The target was a LysR family transcriptional regulator from Actinomycetes, possibly a single domain of it.

Target sequence: MNERELRTFVAIVEAGRMDRAATTLGYSQPAVSYQIKCLEQELGTRLFLRHPDGTELTKDGAMVLPAARAVLTLLDGIKEVATRDIRDPVGLRVSG

Starting minibinder: MSKEEIEKIIEEVMNEYLNGFVENFRDVKRFMDKHDDDDDDDDDDDDDDDDELYFQEAKELSRRMYKMGKVFFEKLRKILKENN

Here is the predicted structure of the unmutated complex.
Amino acid sequence: MNERELRTFVAIVEAGRMDRAATTLGYSQPAVSYQIKCLEQELGTRLFLRHPDGTELTKDGAMVLPAARAVLTLLDGIKEVATRDIRDPVGLRVSG
Amino acid sequence: MSKEEIEKIIEEVMNEYLNGFVENFRDVKRFMDKHDDDDDDDDDDDDDDDDELYFQEAKELSRRMYKMGKVFFEKLRKILKENN
């Protein structure tokens, strides 16, 4: 499992449709579908149900969603701290 | 520490955290499946008890991931400070 699969999962939930999430992420719809299939295989469950008008979250998907958002927020925070330490120490190095 | 070394450390910490997510989710599902097998009540409701179980386990999963995130964040911060 990787960060991209989790971001795709959350993007689909927020868009309500895989084609919209694909557009937002800059991926093709087959790529989005493949990423979700991989995530579902790793978790051993389905996260979405197909509908003619969109994509519905399963109960397992609803269980995963808050944790996935928390993970992505923390990953963003980790990257921000690491980038700051390497790239630009404007004032913040003085506190170290 | 070079940019490449820092990027590698970040990737390792992130991978470890993401593996923990998979493991904790599977653990929660294994627990739920075991209780589901034992509960054959068939009380013909709309599975309201299932909804409560899902809610409690979703909260537990989120709590576990939050705790783990703090641990991995501190681990990364210490590594970057020691190698800076």

All structures and binding outcomes described here came from computation, and none was measured.

Step 1 made the change M68L in the binder's second helix, and predicted binding stayed about the same. Neither methionine nor leucine kept steady contact with the target from this position. The starting design remained the template, meaning the best design so far and the one to which the next change was applied.

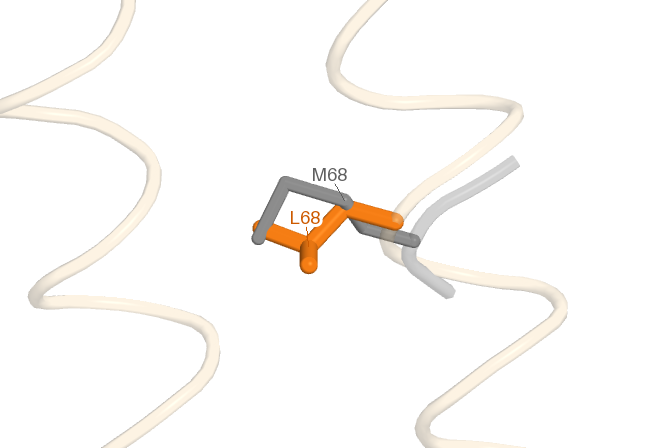
M68L, with the old side chain in gray and the new in orange; target residues are blue in close-ups, but none is near enough to draw here. Only one of the repeated predictions is pictured each time, with dashes for its possible hydrogen bonds; the discussion ignores those that don't recur across predictions.

Step 2, S62T in the second helix, was predicted to bind more tightly. Serine had hydrogen-bonded to the backbone of target A67. Threonine kept that bond and also rested against A67, so its extra methyl group probably added nonpolar contact without sacrificing the hydroxyl. S62T entered the template.

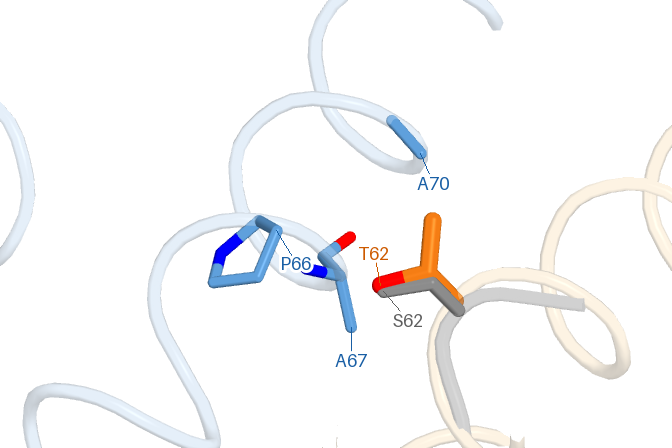
S62T beside target P66, A67 and A70.

Step 3 combined F21L and F25W in the first helix and was predicted to bind far more weakly. In the template, binder F21 lay among target M1, L6, V64, A67 and V71, while binder F25 met target L43, T45, M63 and V64. The variant could not be placed reliably on the target. Leucine may have underfilled one hydrophobic site, or tryptophan crowded the other, but their effects could not be separated. Both were dropped.

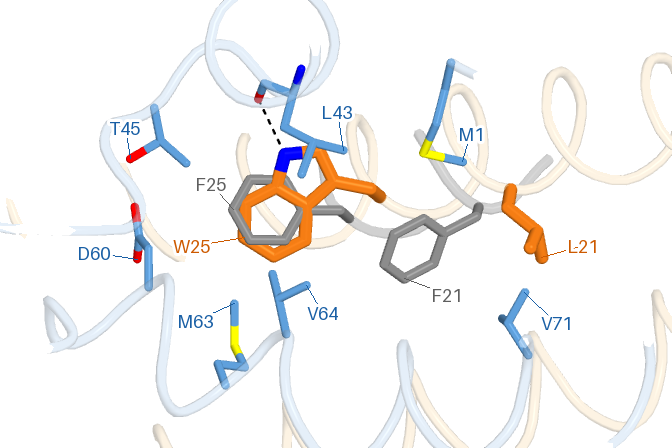
F21L and F25W with target M1, L43, T45, D60, M63, V64 and V71.

With K3E and F21H in step 4, the design was predicted to bind much more weakly. Binder K3, near the start of the first helix, had made no lasting target contact, and the variant had no dependable pose. A polar histidine would plausibly suit the nonpolar surroundings of F21 poorly, though it was not tested alone. The template stood.

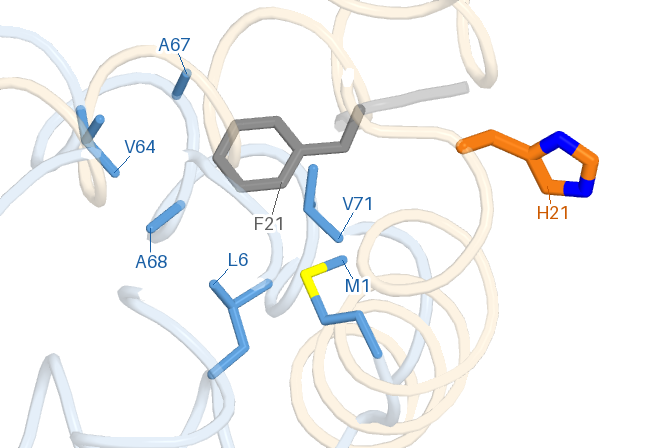
F21H, laid onto the earlier design's pose, among target M1, L6, V64, A67, A68 and V71.

Step 5 introduced Y17L in the first helix, and predicted binding tightened. Leucine touched the same target residues as tyrosine had: V71, L74 and L75. Elsewhere, binder F21 reached target L43 and binder Y66 reached target L74. A compact side chain without a hydroxyl may have matched this aliphatic patch better and let the helices settle. Y17L was carried forward.

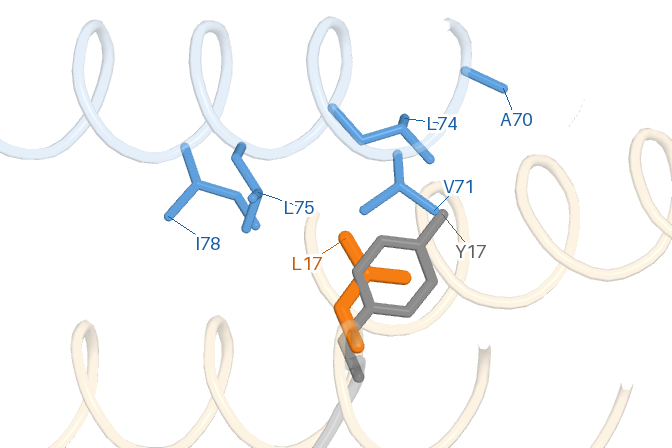
Y17L against target A70, V71, L74, L75 and I78.

In step 6, L76F in the second helix was predicted to bind far more weakly. Leucine had only grazed target I78, whereas phenylalanine lay against target V81 and A82, and binder F21 lost target L43. The ring may have shifted the binder in this template, but the contacts did not explain so large a loss. Leucine was retained.

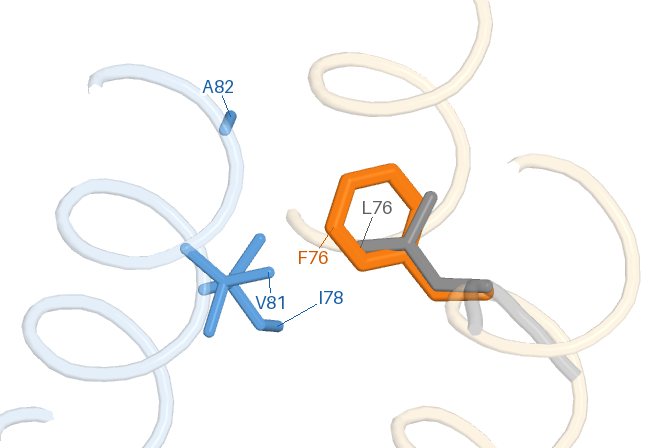
L76F near target I78, V81 and A82.

Step 7, L18V in the first helix, weakened predicted binding. Leucine had spanned target M1, N2, E3 and L75, linking the target's N-terminus to a helix much later in its chain. Valine kept only M1 and N2, probably because it was too short to bridge the gap. The change was discarded.

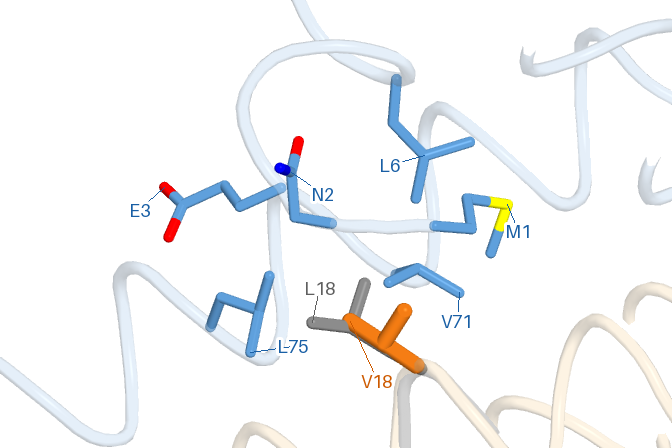
L18V with target M1, N2, E3, L6, V71 and L75.

Step 8 paired L18R with F21M and was predicted to bind much more weakly. No trustworthy pose emerged. Arginine brought a charge to the site that leucine had bridged, and methionine removed the ring nestled among target residues such as L6, V64 and V71. Either could have been responsible, and neither was kept.

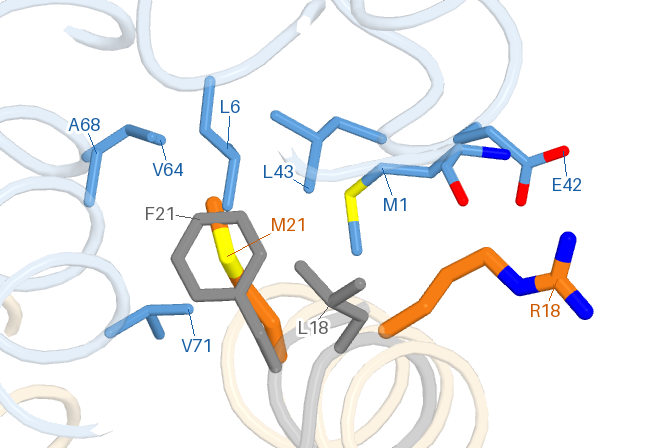
L18R and F21M with target M1, L6, E42, L43, V64, A68 and V71.

L18W alone, in step 9, gave far weaker predicted binding. This variant also lacked a reliable placement, so its contacts were unknown. Tryptophan was perhaps too bulky for the space between the target's N-terminus and its L75. Together with the valine result, this suggested a site sized for leucine, which stayed in the template.

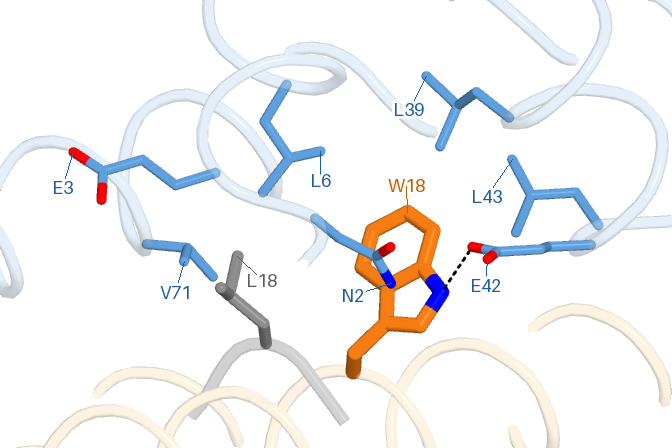
L18W with target N2, E3, L6, L39, E42, L43 and V71.

Step 10 put M14Q in the first helix and G69Q in the second, and the design was predicted to bind far more weakly. Methionine had covered target L75, I78 and K79, while glutamine held only L75. Binder Q69 pressed on target L74, which glycine had just brushed, and binder E57 came near the like charge of target D60. Polar amides on a hydrophobic face were a likely cost, though neither change was isolated. Both were left out.

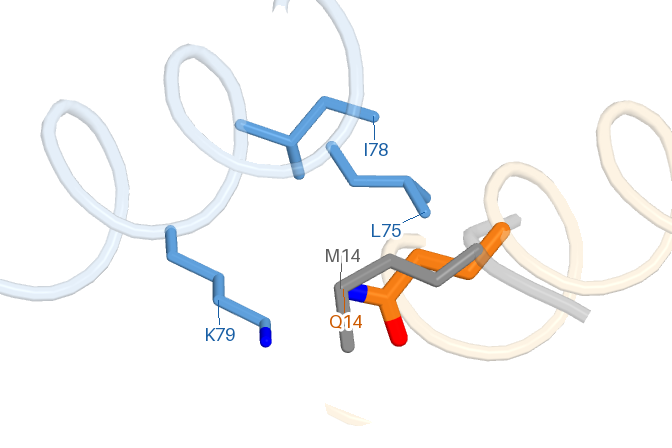
M14Q beside target L75, I78 and K79.

Step 11, L76A with N84A at the binder's C-terminus, was predicted to bind more weakly. Alanine at 76 skimmed target I78 much as leucine had, and position 84 lost a faint contact with target R93. Binder I6, F21 and F73 also parted from target I86, L43 and L74, respectively, hinting at a wider loosening. The template was unchanged.

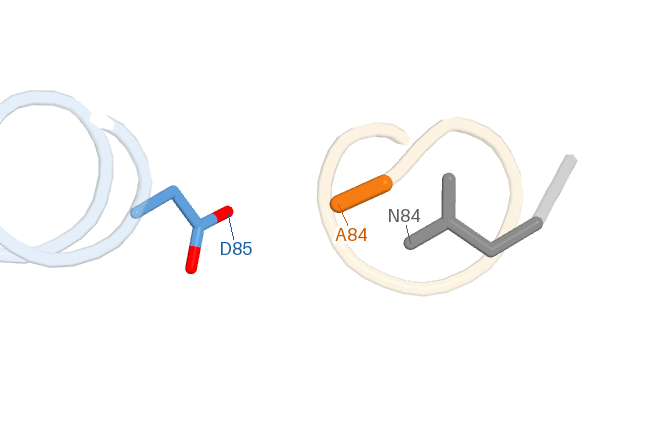
N84A near target D85, with the old binder laid onto the new pose.

Step 12 made F25K and K29Y in the first helix, and predicted binding was much weaker. The pair replaced a ring in a largely hydrophobic patch with a charge, and removed the lysine that had formed a salt bridge with target D60 and leaned on target M63. Either loss could explain why no convincing pose was found. Neither change was adopted.

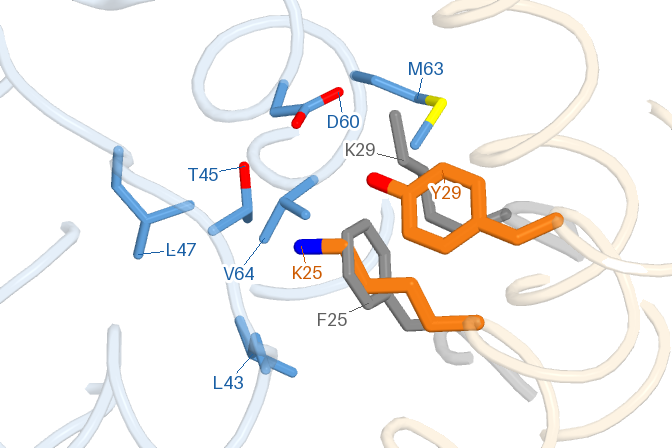
F25K and K29Y, laid onto the earlier design's pose, with target L43, T45, L47, D60, M63 and V64.

With R26K in the first helix and F73I in the second, step 13 was predicted to bind more tightly. Lysine preserved arginine's hydrogen bond to the backbone of target E42 and added contact with target L43. Isoleucine touched only target I78, where phenylalanine had also met L74, G77 and V81, and binder L76 now reached V81. Less bulk at 73 may have eased the fit, but the lysine could equally have mattered. Both joined the template.

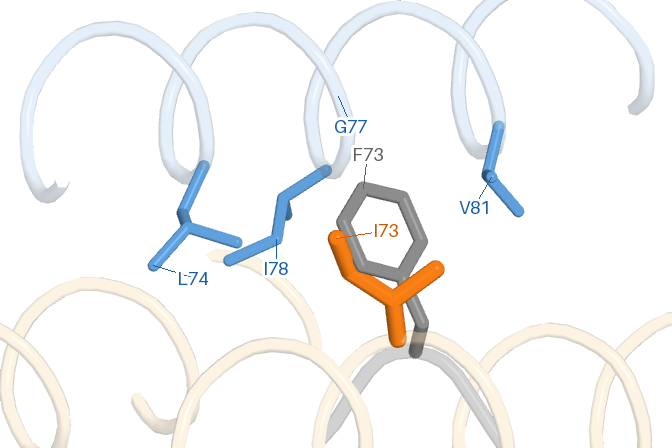
F73I facing target L74, G77, I78 and V81.

Step 14 combined V13L in the first helix with E57G in the second and tightened predicted binding. Valine had touched target I78, yet leucine made no steady target contact, and position 57 only brushed target M63 before and after. These contacts did not explain the gain. It may have been indirect, since binder F21 regained target L43 and A68, and binder L76 settled onto target I78. Both changes were kept.

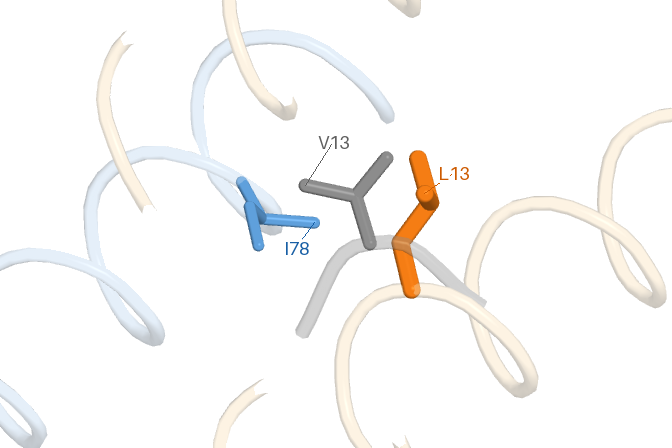
V13L near target I78.

In step 15, K3A with L76F was predicted to bind about as tightly as the template. Binder position 3 still had no steady target contact. Phenylalanine kept leucine's contacts with target I78 and V81 and added A82. Intervening changes, perhaps the smaller neighbor at binder position 73, may have made room that was missing in step 6. The template stayed as it was.

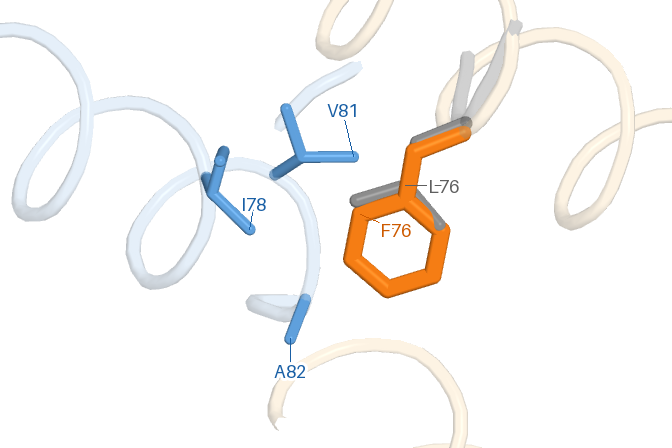
L76F in step 15, with target I78, V81 and A82.

Step 16 tried D48E with L76F and left predicted binding essentially unchanged. Neither acid at position 48, in the binder's second helix, engaged the target steadily. The phenylalanine again met target I78, V81 and A82, with no evident benefit from the added contact. Neither change was carried forward.

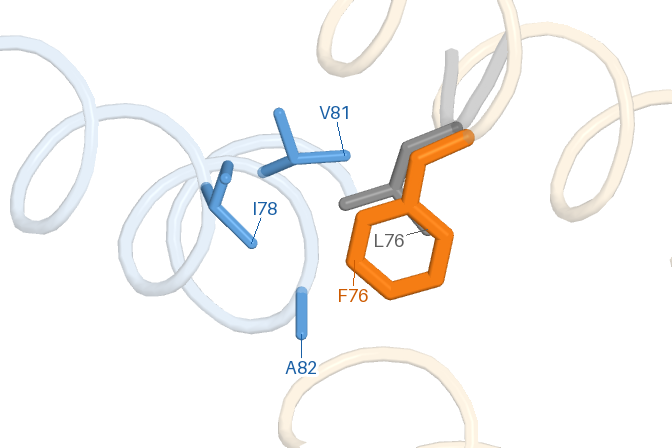
L76F in step 16, with target I78, V81 and A82.

The best design overall came from step 14. It carried V13L, Y17L, R26K, E57G, S62T and F73I, and was predicted to bind far more tightly than the start, through a confidently modelled interface.

Final sequence: MSKEEIEKIIEELMNELLNGFVENFKDVKRFMDKHDDDDDDDDDDDDDDDDELYFQGAKELTRRMYKMGKVFIEKLRKILKENN

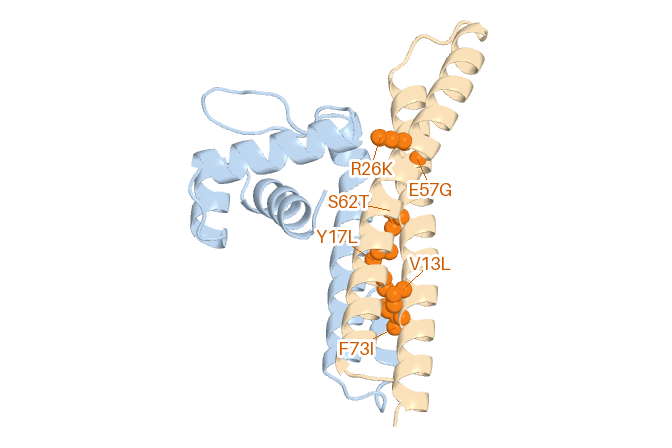
The whole final complex, with the target in pale blue, the binder in pale orange and side chains that differ from the start as orange spheres.

For this target, the predictions favored closely sized hydrophobic side chains along the binder's first helix. Binder F21 occupied the site around target M1, L6, V64 and V71, with binder F25 alongside on target L43 and M63. Leucine was preferred at binder positions 17 and 18, and these joined M14 around target L75. In the second helix, binder I73 and L76 covered target I78.

The favored design also kept polar contacts beside this core: binder T62 and K26 hydrogen-bonded to the backbones of target A67 and E42, and binder K29 and D50 formed salt bridges with target D60 and K59.

The predictions argued against a shorter or much bulkier residue at binder position 18. They also disfavored replacing either phenylalanine, putting polar or charged groups at 14, 18, 21 or 25, and giving up K29, although that evidence came from paired changes. Phenylalanine at 76 was at best neutral, so touching more of the target was no guarantee of tighter predicted binding.